An exposed tryptophan, flanked by methionines and positively charged side chains, marked the binding site on the target, a late embryogenesis abundant protein with an LEA-2 subgroup domain from Rosoideae. The binder was an 88-residue helical miniprotein. All structures and binding outcomes below came from a structure prediction model, and none was measured.

Target sequence: MTVFGLTVMKVKTPKAKWGEINVQSLTSVPATPSFDTKFTTQIRIKNTNWGPFKFDAGTATFQYQGAAIGQVAIPKSKAGMRSTKKIDVEVSLNTNALTSSTSLGSDLSSGVLTVTSQVQLKGKVELMLIMKKNKNASMDCTVAFDLSAKNVKSLECK

Starting binder sequence: DIYETIIMMVKYVFEFMDEILDENPGNEELEEEIKRLWREFMKEVKEIAEEAKKNGNEEEEEELLRKLFEIFKKMMSKLEEVKKRAKQ

This is the structural model for those sequences.
């Protein structure tokens, strides 16, 4: 009993990903340079545990080459056992705060702009009503925007 | 301790349910049936845990342990039957 009593019950880490991204508007001006987009998507939190994952409100961030270009609030919520929680969000990104990016103009001229995104949702997986384990659902995604088509070329999350 | 026994039984059930689902990926009917069995199992286990809180009496704890073992055997039997059907 002591060996199994000392073994931590295996609680799986919930996973987060962006769902389908639907571009509402996109403006790209290579000469300025400037990039501005508004889109809708879902954050999808997959929980494969046999109890709920309850998480605090958090913030998903977006960057161009590490520089912040936007963020979106994720409300406090929960993903039930063996389910995926989907939360609709609207995201606005712009490069207004990028004062001296030497690569932005050439990237915009190339027709594709690559953006990275992350979130860390802090919460607890509750098992058996008496066992609670702290877990972070994290997301690290790369979005490639097709600037001429004004849509998403690719979305890859790890 | 009855709580330690509950934890070990529930861990065993978790692992068995995960094995069934890993061997049958994408089977939504199977997953929903196993989720239903899990909810029923946990309801019964929770009743045992609540009863154990009311008393520290060794005779009552022994009876609760017998009931817990029967609940566990019933759940494992149901899961084994579900596993067999999924392979057909």
């Amino acid at each position: 009993m002591t060996v199994f009593g000392l073994t931590v019950m295996k609680v799986k880490t919930p996973k987060a990903k962006w769902g389908e991204i639907n571009v509402q508007s996109l403006t790209s001006v290579p000469a300025t340079p400037s990039f501005d987009t508004k889109f809708t998507t879902q954050i999808r939190i997959k929980n494969t545990n046999w109890g709920p994952f309850k998480f605090d409100a958090g913030t998903a961030t977006f960057q161009y080459q590490g520089a912040a270009i936007g963020q979106v609030a994720i409300p406090k919520s929960k993903a039930g056992m063996r389910s995926t929680k989907k939360i609709d969000v609207e995201v606005s990104l712009n490069t207004n705060a990028l004062t001296s990016s030497t690569s932005l103009g050439s990237d915009l001229s190339s027709g594709v702009l690559t953006v990275t995104s992350q979130v860390q949702l802090k919460g607890k997986v509750e098992l058996m009503l008496i066992m609670k384990k702290n877990k972070n659902a994290s997301m690290d995604c790369t979005v490639a925007f097709d600037l001429s088509a004004k849509n998403v070329k690719s979305l890859e999350c790890k | 301790d009855i709580y330690e026994t509950i934890i070990m039984m529930v861990k065993y059930v978790f692992e068995f349910m995960d094995e069934i689902l890993d061997e049958n990926p994408g089977n939504e009917e199977l997953e929903e049936e196993i989720k239903r069995l899990w909810r029923e199992f946990m309801k019964e286990v929770k009743e045992i845990a609540e009863e154990a809180k009311k008393n520290g009496n060794e005779e009552e704890e022994e009876e609760l342990l017998r009931k817990l073992f029967e609940i566990f055997k019933k759940m494992m039997s149901k899961l084994e039957e579900v596993k067999k059907r999924a392979k057909q």

The binder's first two helices faced the target, with Phe14, Met17, Leu21, Ile34 and Trp38 gathered around target Trp50. Each trial was made on, and compared with, the current lead, which at first was the starting design.

## Trial 1: Lys11 to Arg

Changing binder Lys11 to Arg, in the first helix, was expected to make little difference. The lysine lay against target Met9, whereas the arginine lay against Val8. Both side chains offer a long aliphatic stem and a positive tip, so one nonpolar contact apparently stood in for another. Lys11 was retained.

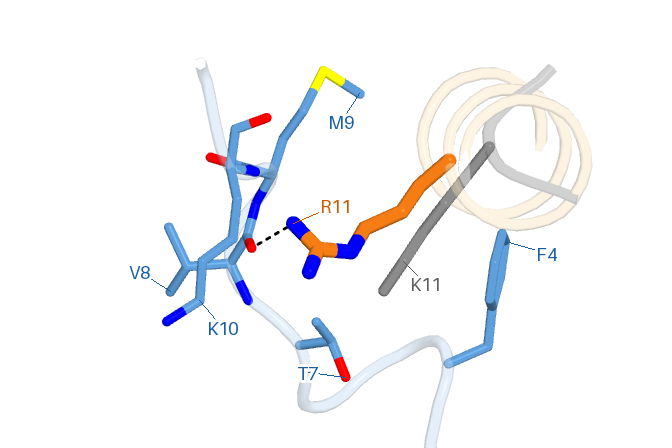
Lys11 to Arg near target Val8 and Met9, with the old side chain in gray, the new one in orange and target residues in blue. In every panel, a dashed line is a polar contact in that particular model; the description keeps to bonds found in a majority of the models.

## Trial 2: Asp18 to Ala

The substitution of Asp18 to Ala, also in the first helix, was expected to hurt binding. The aspartate had formed salt bridges with target Lys12 and Arg82 and a hydrogen bond to Trp50. With alanine, the binder could not be placed reliably on the target. A methyl group can make none of these bonds, which probably explained the loss. The variant was dropped.

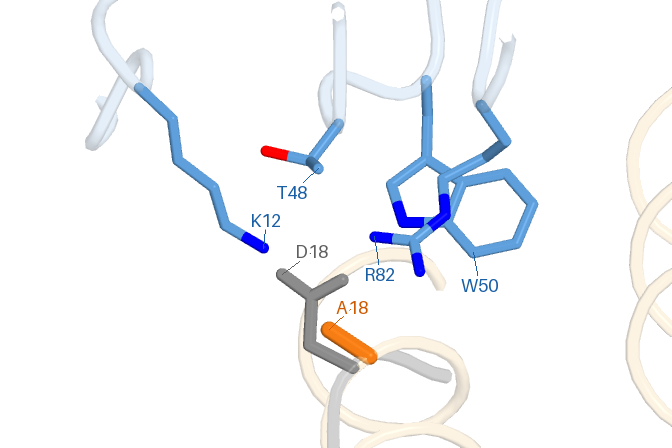
Asp18 to Ala, with the variant laid onto the earlier design's pose, beside target Lys12, Trp50 and Arg82.

## Trial 3: Arg39 to Met and Glu40 to Gly

Together, Arg39 to Met and Glu40 to Gly in the second helix were expected to help. Position 39 rested against target Met81 before and after, while position 40 had no stable contact in either form. Methionine may have suited that nonpolar neighbor better than a charged arginine did, but neither substitution was tested alone. Both were carried forward in the current lead.

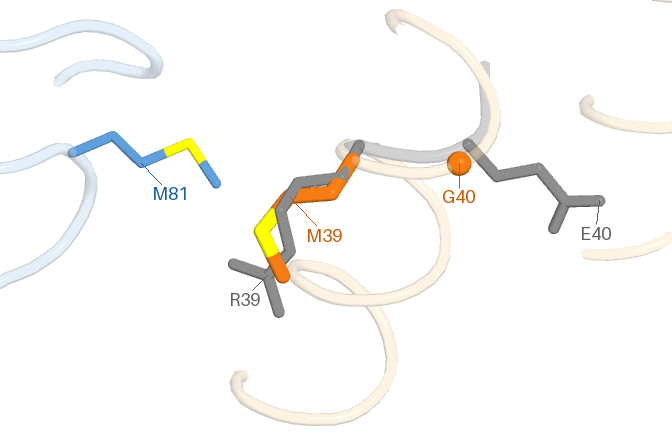
Arg39 to Met and Glu40 to Gly, shown with target Met81.

## Trial 4: Lys46 to Glu

Reversing a charge in the second helix, Lys46 to Glu, was expected neither to help nor to hurt. In the current lead the lysine only grazed target Met128; the glutamate settled against it, and the binder shifted. Binder Lys11 moved from target Met9 to Val8, and Trp38 gained a hydrogen bond to the Trp50 backbone, but Val10 lost Ile130 and Phe14 lost Leu127. Gains and losses may have canceled, and the substitution was not kept.

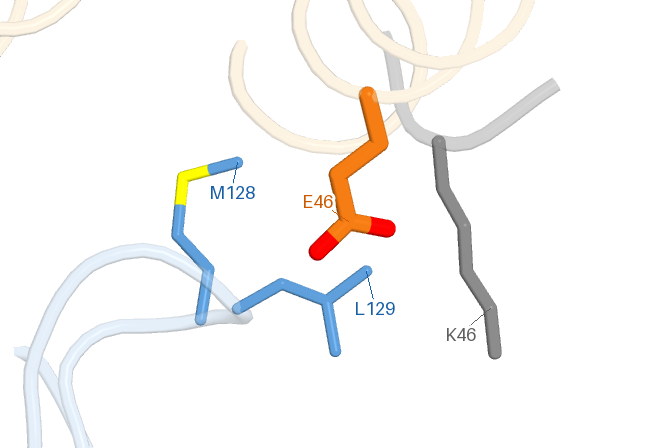
Lys46 to Glu beside target Met128 and Leu129.

## Trial 5: Val10 to Ile

An improvement in binding was expected from Val10 to Ile in the first helix. Both residues contacted target Ile130, which sits on a strand. Isoleucine keeps valine's branched shape and adds a carbon, so it plausibly filled this hydrophobic contact more fully. The variant became the current lead.

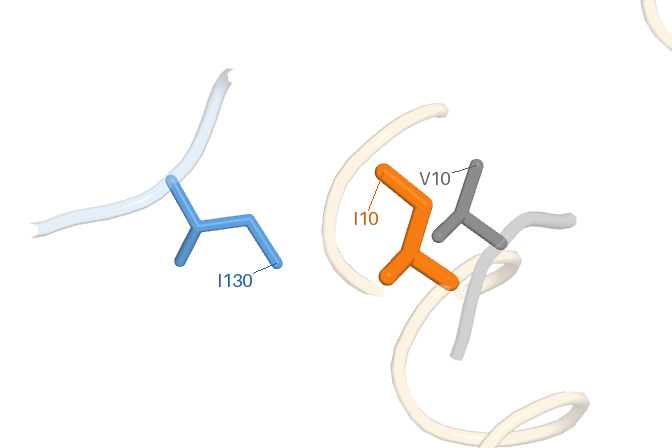
Val10 to Ile next to target Ile130.

## Trial 6: Lys46 to Glu

Lys46 to Glu, now made with Ile10 present, was expected to leave binding about the same. The lysine brushed target Met128 and Leu129, and the glutamate made fuller contact with both. Neither neighbor is charged, which may be why the sign of the charge mattered little on either background. Lys46 stayed.

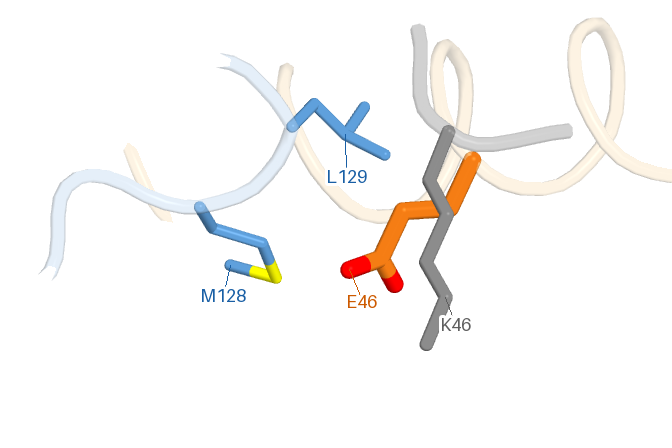
Lys46 to Glu with target Met128 and Leu129.

## Trial 7: Ala49 to Tyr

For Ala49 to Tyr, farther along the second helix, no real change was expected. The alanine had no lasting contact with the target, whereas the tyrosine reached Leu129. An aromatic ring can pair well with leucine, but this contact was perhaps too peripheral to add much. The current lead kept its alanine.

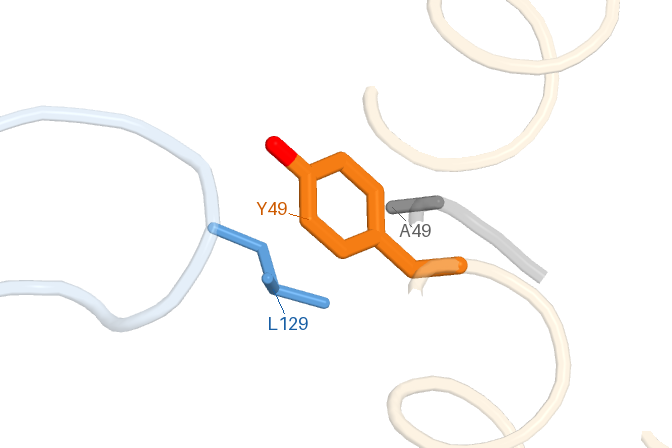
Ala49 to Tyr near target Leu129.

## Trial 8: Met8 to Glu and Ile34 to Gly

Combining Met8 to Glu in the first helix with Ile34 to Gly in the second was expected to hurt badly. Met8 had touched target Phe4 in the starting design but had no stable contact in the current lead, while Ile34 lay against Trp50. The variant had no dependable binding position. Glycine removed a hydrophobic side chain beside the tryptophan and can weaken a helix, while glutamate brought charge near a nonpolar stretch of the target. Either could have contributed, and both were discarded.

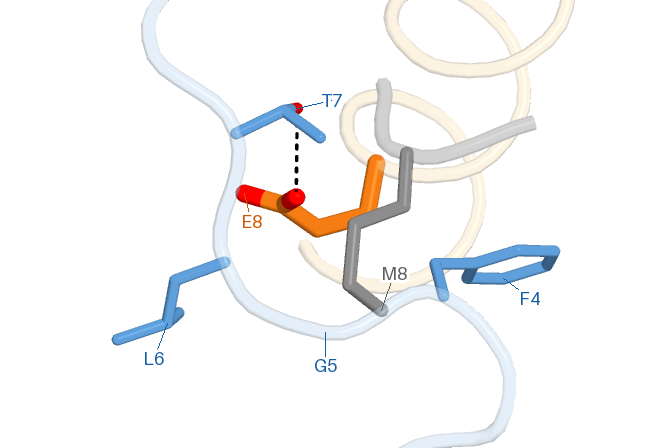
Met8 to Glu near target Phe4, Gly5, Leu6 and Thr7.

## Trial 9: Glu31 to Asp

Shortening Glu31 to Asp in the second helix was expected to hurt. The glutamate both lay along target Arg82 and formed a salt bridge with it. Aspartate kept the bridge but lost the packing, and binder Asp18 lost its own bridge to Arg82. The extra methylene of glutamate probably helped hold the arginine where both acids could reach it. Glu31 was retained.

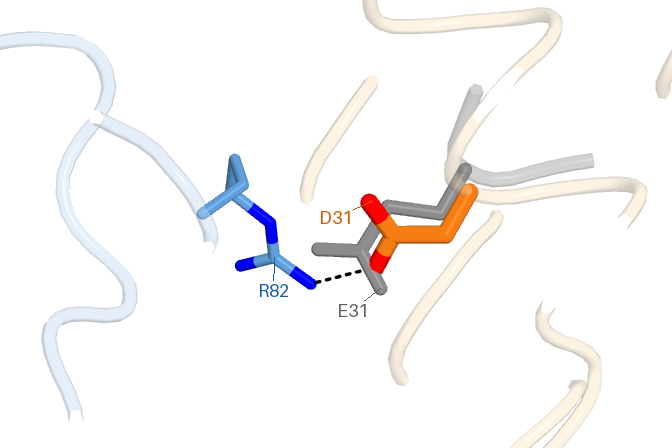
Glu31 to Asp beside target Arg82.

## Trial 10: Lys11 to Gly

Replacing Lys11 with Gly was expected to have little effect. In the current lead the lysine contacted target Thr7 and Met9, while the glycine only skimmed Met9. Since arginine had also been neutral here, this side chain seemed to contribute little despite lying at the interface. The substitution was not adopted.

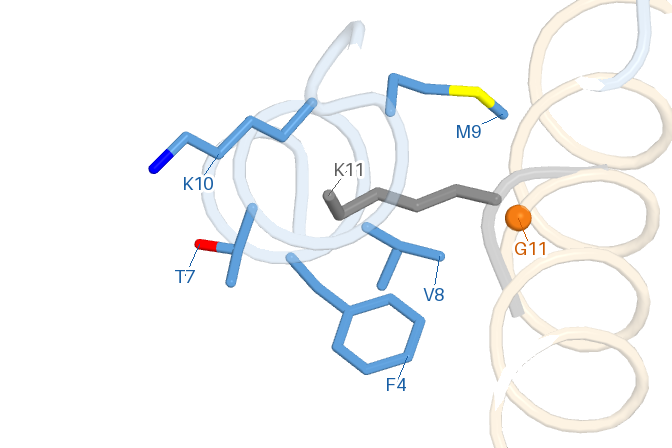
Lys11 to Gly near target Thr7, Val8 and Met9.

## Trial 11: Met8 to Tyr

With Met8 to Tyr, binding was expected to stay much as it was. The methionine had no persistent contact, and the tyrosine reached target Leu6. The position evidently tolerated a large, uncharged ring without benefiting from it, though this did not settle whether glutamate had been harmful there. Met8 remained.

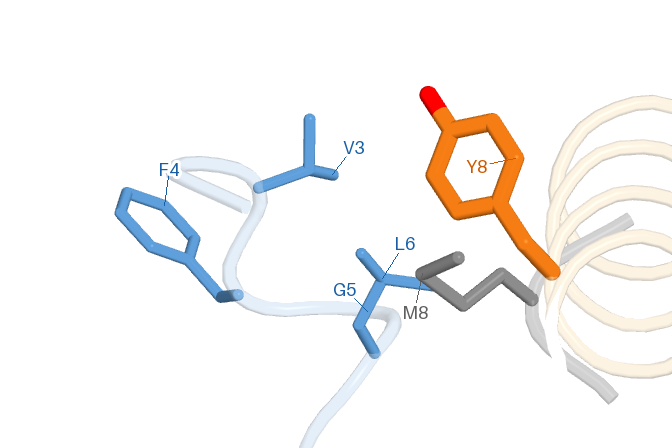
Met8 to Tyr near target Phe4, Gly5 and Leu6.

## Trial 12: Met9 to Leu

Binder Met9 to Leu, in the first helix, was expected to be neutral. Neither residue made a stable contact with the target. Both are hydrophobic, similar in size and well suited to helices, so the exchange probably disturbed little. The current lead was unchanged.

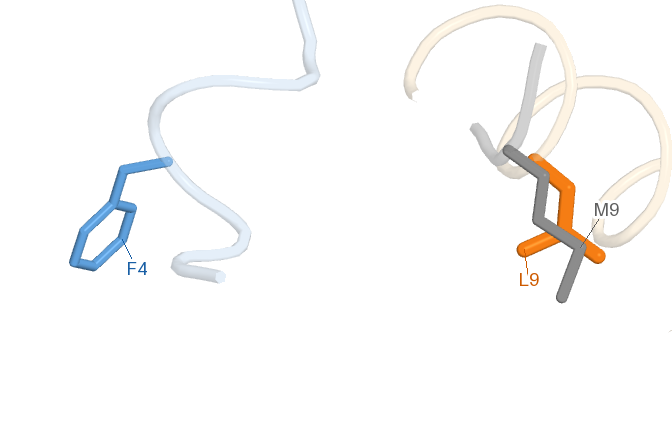
Binder Met9 to Leu, shown with target Phe4.

## Trial 13: Met17 to Phe

Met17 to Phe, in the first helix, was expected to hurt substantially. The methionine had rested against target Trp50, and with phenylalanine the model found no convincing placement for the binder. Aromatic rings often pair well with tryptophan, but here a rigid ring probably could not fit a space that a slender, flexible side chain had filled. Met17 was kept.

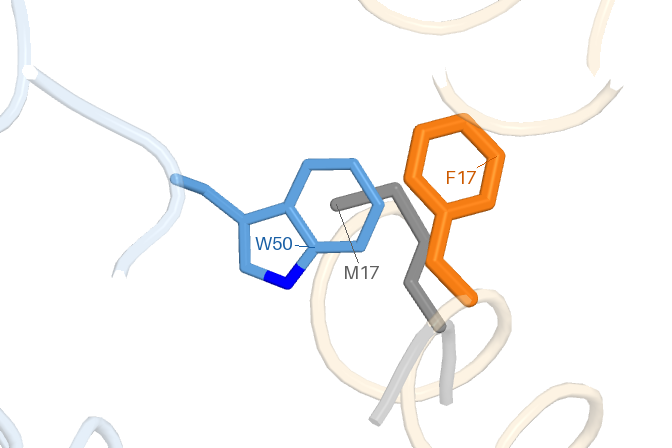
Met17 to Phe beside target Trp50.

## Trial 14: Phe72 to Tyr

In the third helix, Phe72 to Tyr was expected to help. Neither residue had a steady contact with the target, but new contacts appeared along the first helix: binder Glu4 and Ile7 met target Phe4, and Met8 met Val8. The added hydroxyl may have adjusted how the binder's helices sat together, an indirect effect that the contacts could not confirm. Tyr72 entered the current lead.

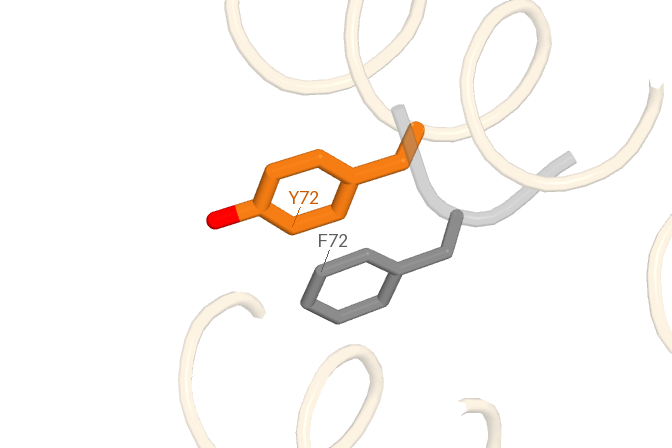
Phe72 to Tyr, with no target residue close enough to be drawn.

## Trial 15: Asp1 to Ser

Changing Asp1 to Ser, in the loop at the binder's amino terminus, was expected to help. Neither residue engaged the target, and the only difference at the interface was that binder Phe14 lost a contact with Ile130. The substitution removed a negative charge, but the contacts did not explain the gain. Ser1 was carried forward.

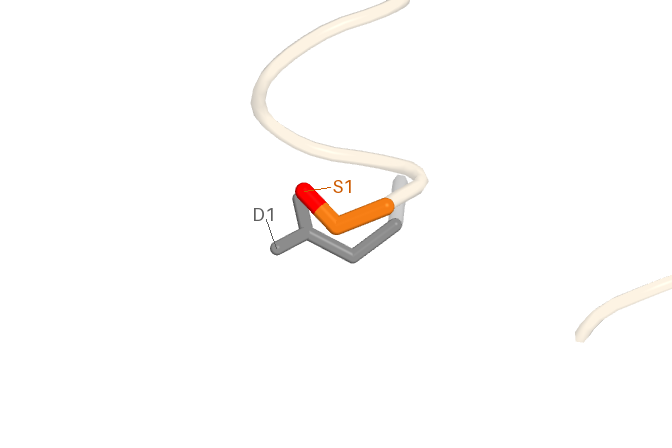
Asp1 to Ser, with no target residue near enough to be shown.

## Trial 16: Tyr12 to Met

Tyr12 to Met, in the first helix, was expected to hurt considerably. Position 12 had no stable target contact with either side chain. However, binder Glu4 lost target Phe4 and Ile7 lost Phe4 and Gly5, although Phe14 regained Ile130. The tyrosine may have braced the start of this helix against the rest of the binder, keeping it aligned with the target's short helix. The variant was set aside.

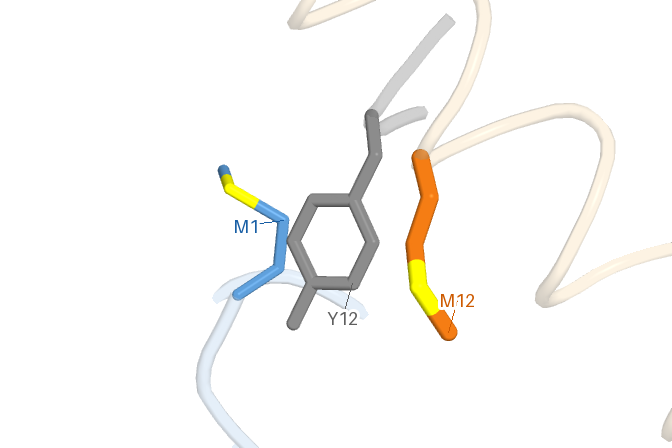
Tyr12 to Met, shown with target Met1.

## Trial 17: Ile34 to Phe and Ala49 to Tyr

The pairing of Ile34 to Phe with Ala49 to Tyr, both in the second helix, was expected to hurt. Phe34 contacted target Trp50 as isoleucine had, and Tyr49 reached Met1, where alanine had made no contact. Binder Trp38 gained a hydrogen bond to the Trp50 backbone, while Phe14 lost Leu127. Crowding by Phe34 was the likelier cause, because Tyr49 alone had been neutral, though on an earlier lead. Neither substitution was kept.

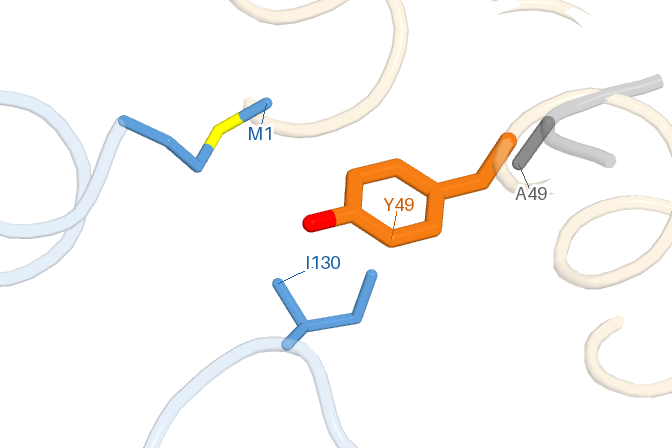
Ala49 to Tyr near target Met1 and Ile130.

## The final design and the target's preferences

The best design came from trial 15 and carried Asp1 to Ser, Val10 to Ile, Arg39 to Met, Glu40 to Gly and Phe72 to Tyr. It was predicted to bind far better than the starting design, with a confidently modeled interface.

Final binder sequence: SIYETIIMMIKYVFEFMDEILDENPGNEELEEEIKRLWMGFMKEVKEIAEEAKKNGNEEEEEELLRKLFEIYKKMMSKLEEVKKRAKQ

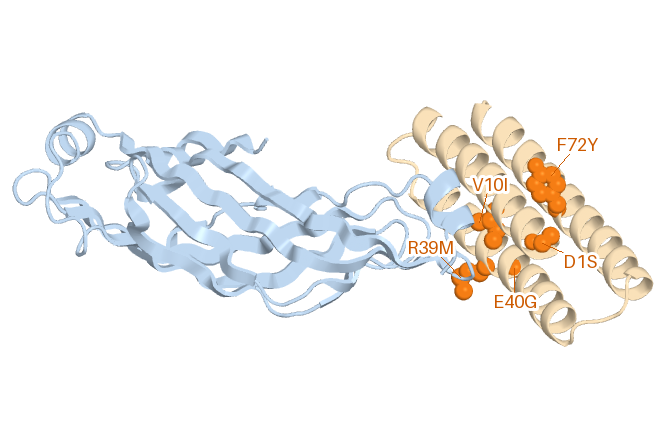
The whole final complex, with the target in pale blue, the binder in pale orange and the side chains that differ from the start as orange spheres.

The predictions favored a close hydrophobic fit around target Trp50, supplied by binder Phe14, Met17, Leu21, Ile34 and Trp38. Of these, only positions 17 and 34 were varied, and the results favored keeping flexible methionine and branched isoleucine. Beside this cluster, the target's positive charges called for acids of the right reach: Asp18 for Lys12 and Arg82, and Glu31 for Arg82.

Nonpolar contacts extended the interface. Isoleucine was favored over valine at binder position 10, against target Ile130. Met39, favored jointly with Gly40, lay against Met81, and Met42 covered Met128 and Leu129. Binder Glu4, Ile7 and Met8 met the target's short helix around Phe4, an arrangement that seemed to depend on Tyr12 and Tyr72 behind the interface. Positions 11, 46 and 49 tolerated the substitutions tried there alone, and extra contacts at 46 and 49 brought no predicted gain.

The predictions argued against removing the acid at 18, shortening the one at 31, replacing Tyr12 with methionine or putting phenylalanine at 17. Less certainly, because each came with a second substitution, they also disfavored glycine or phenylalanine at 34, next to target Trp50.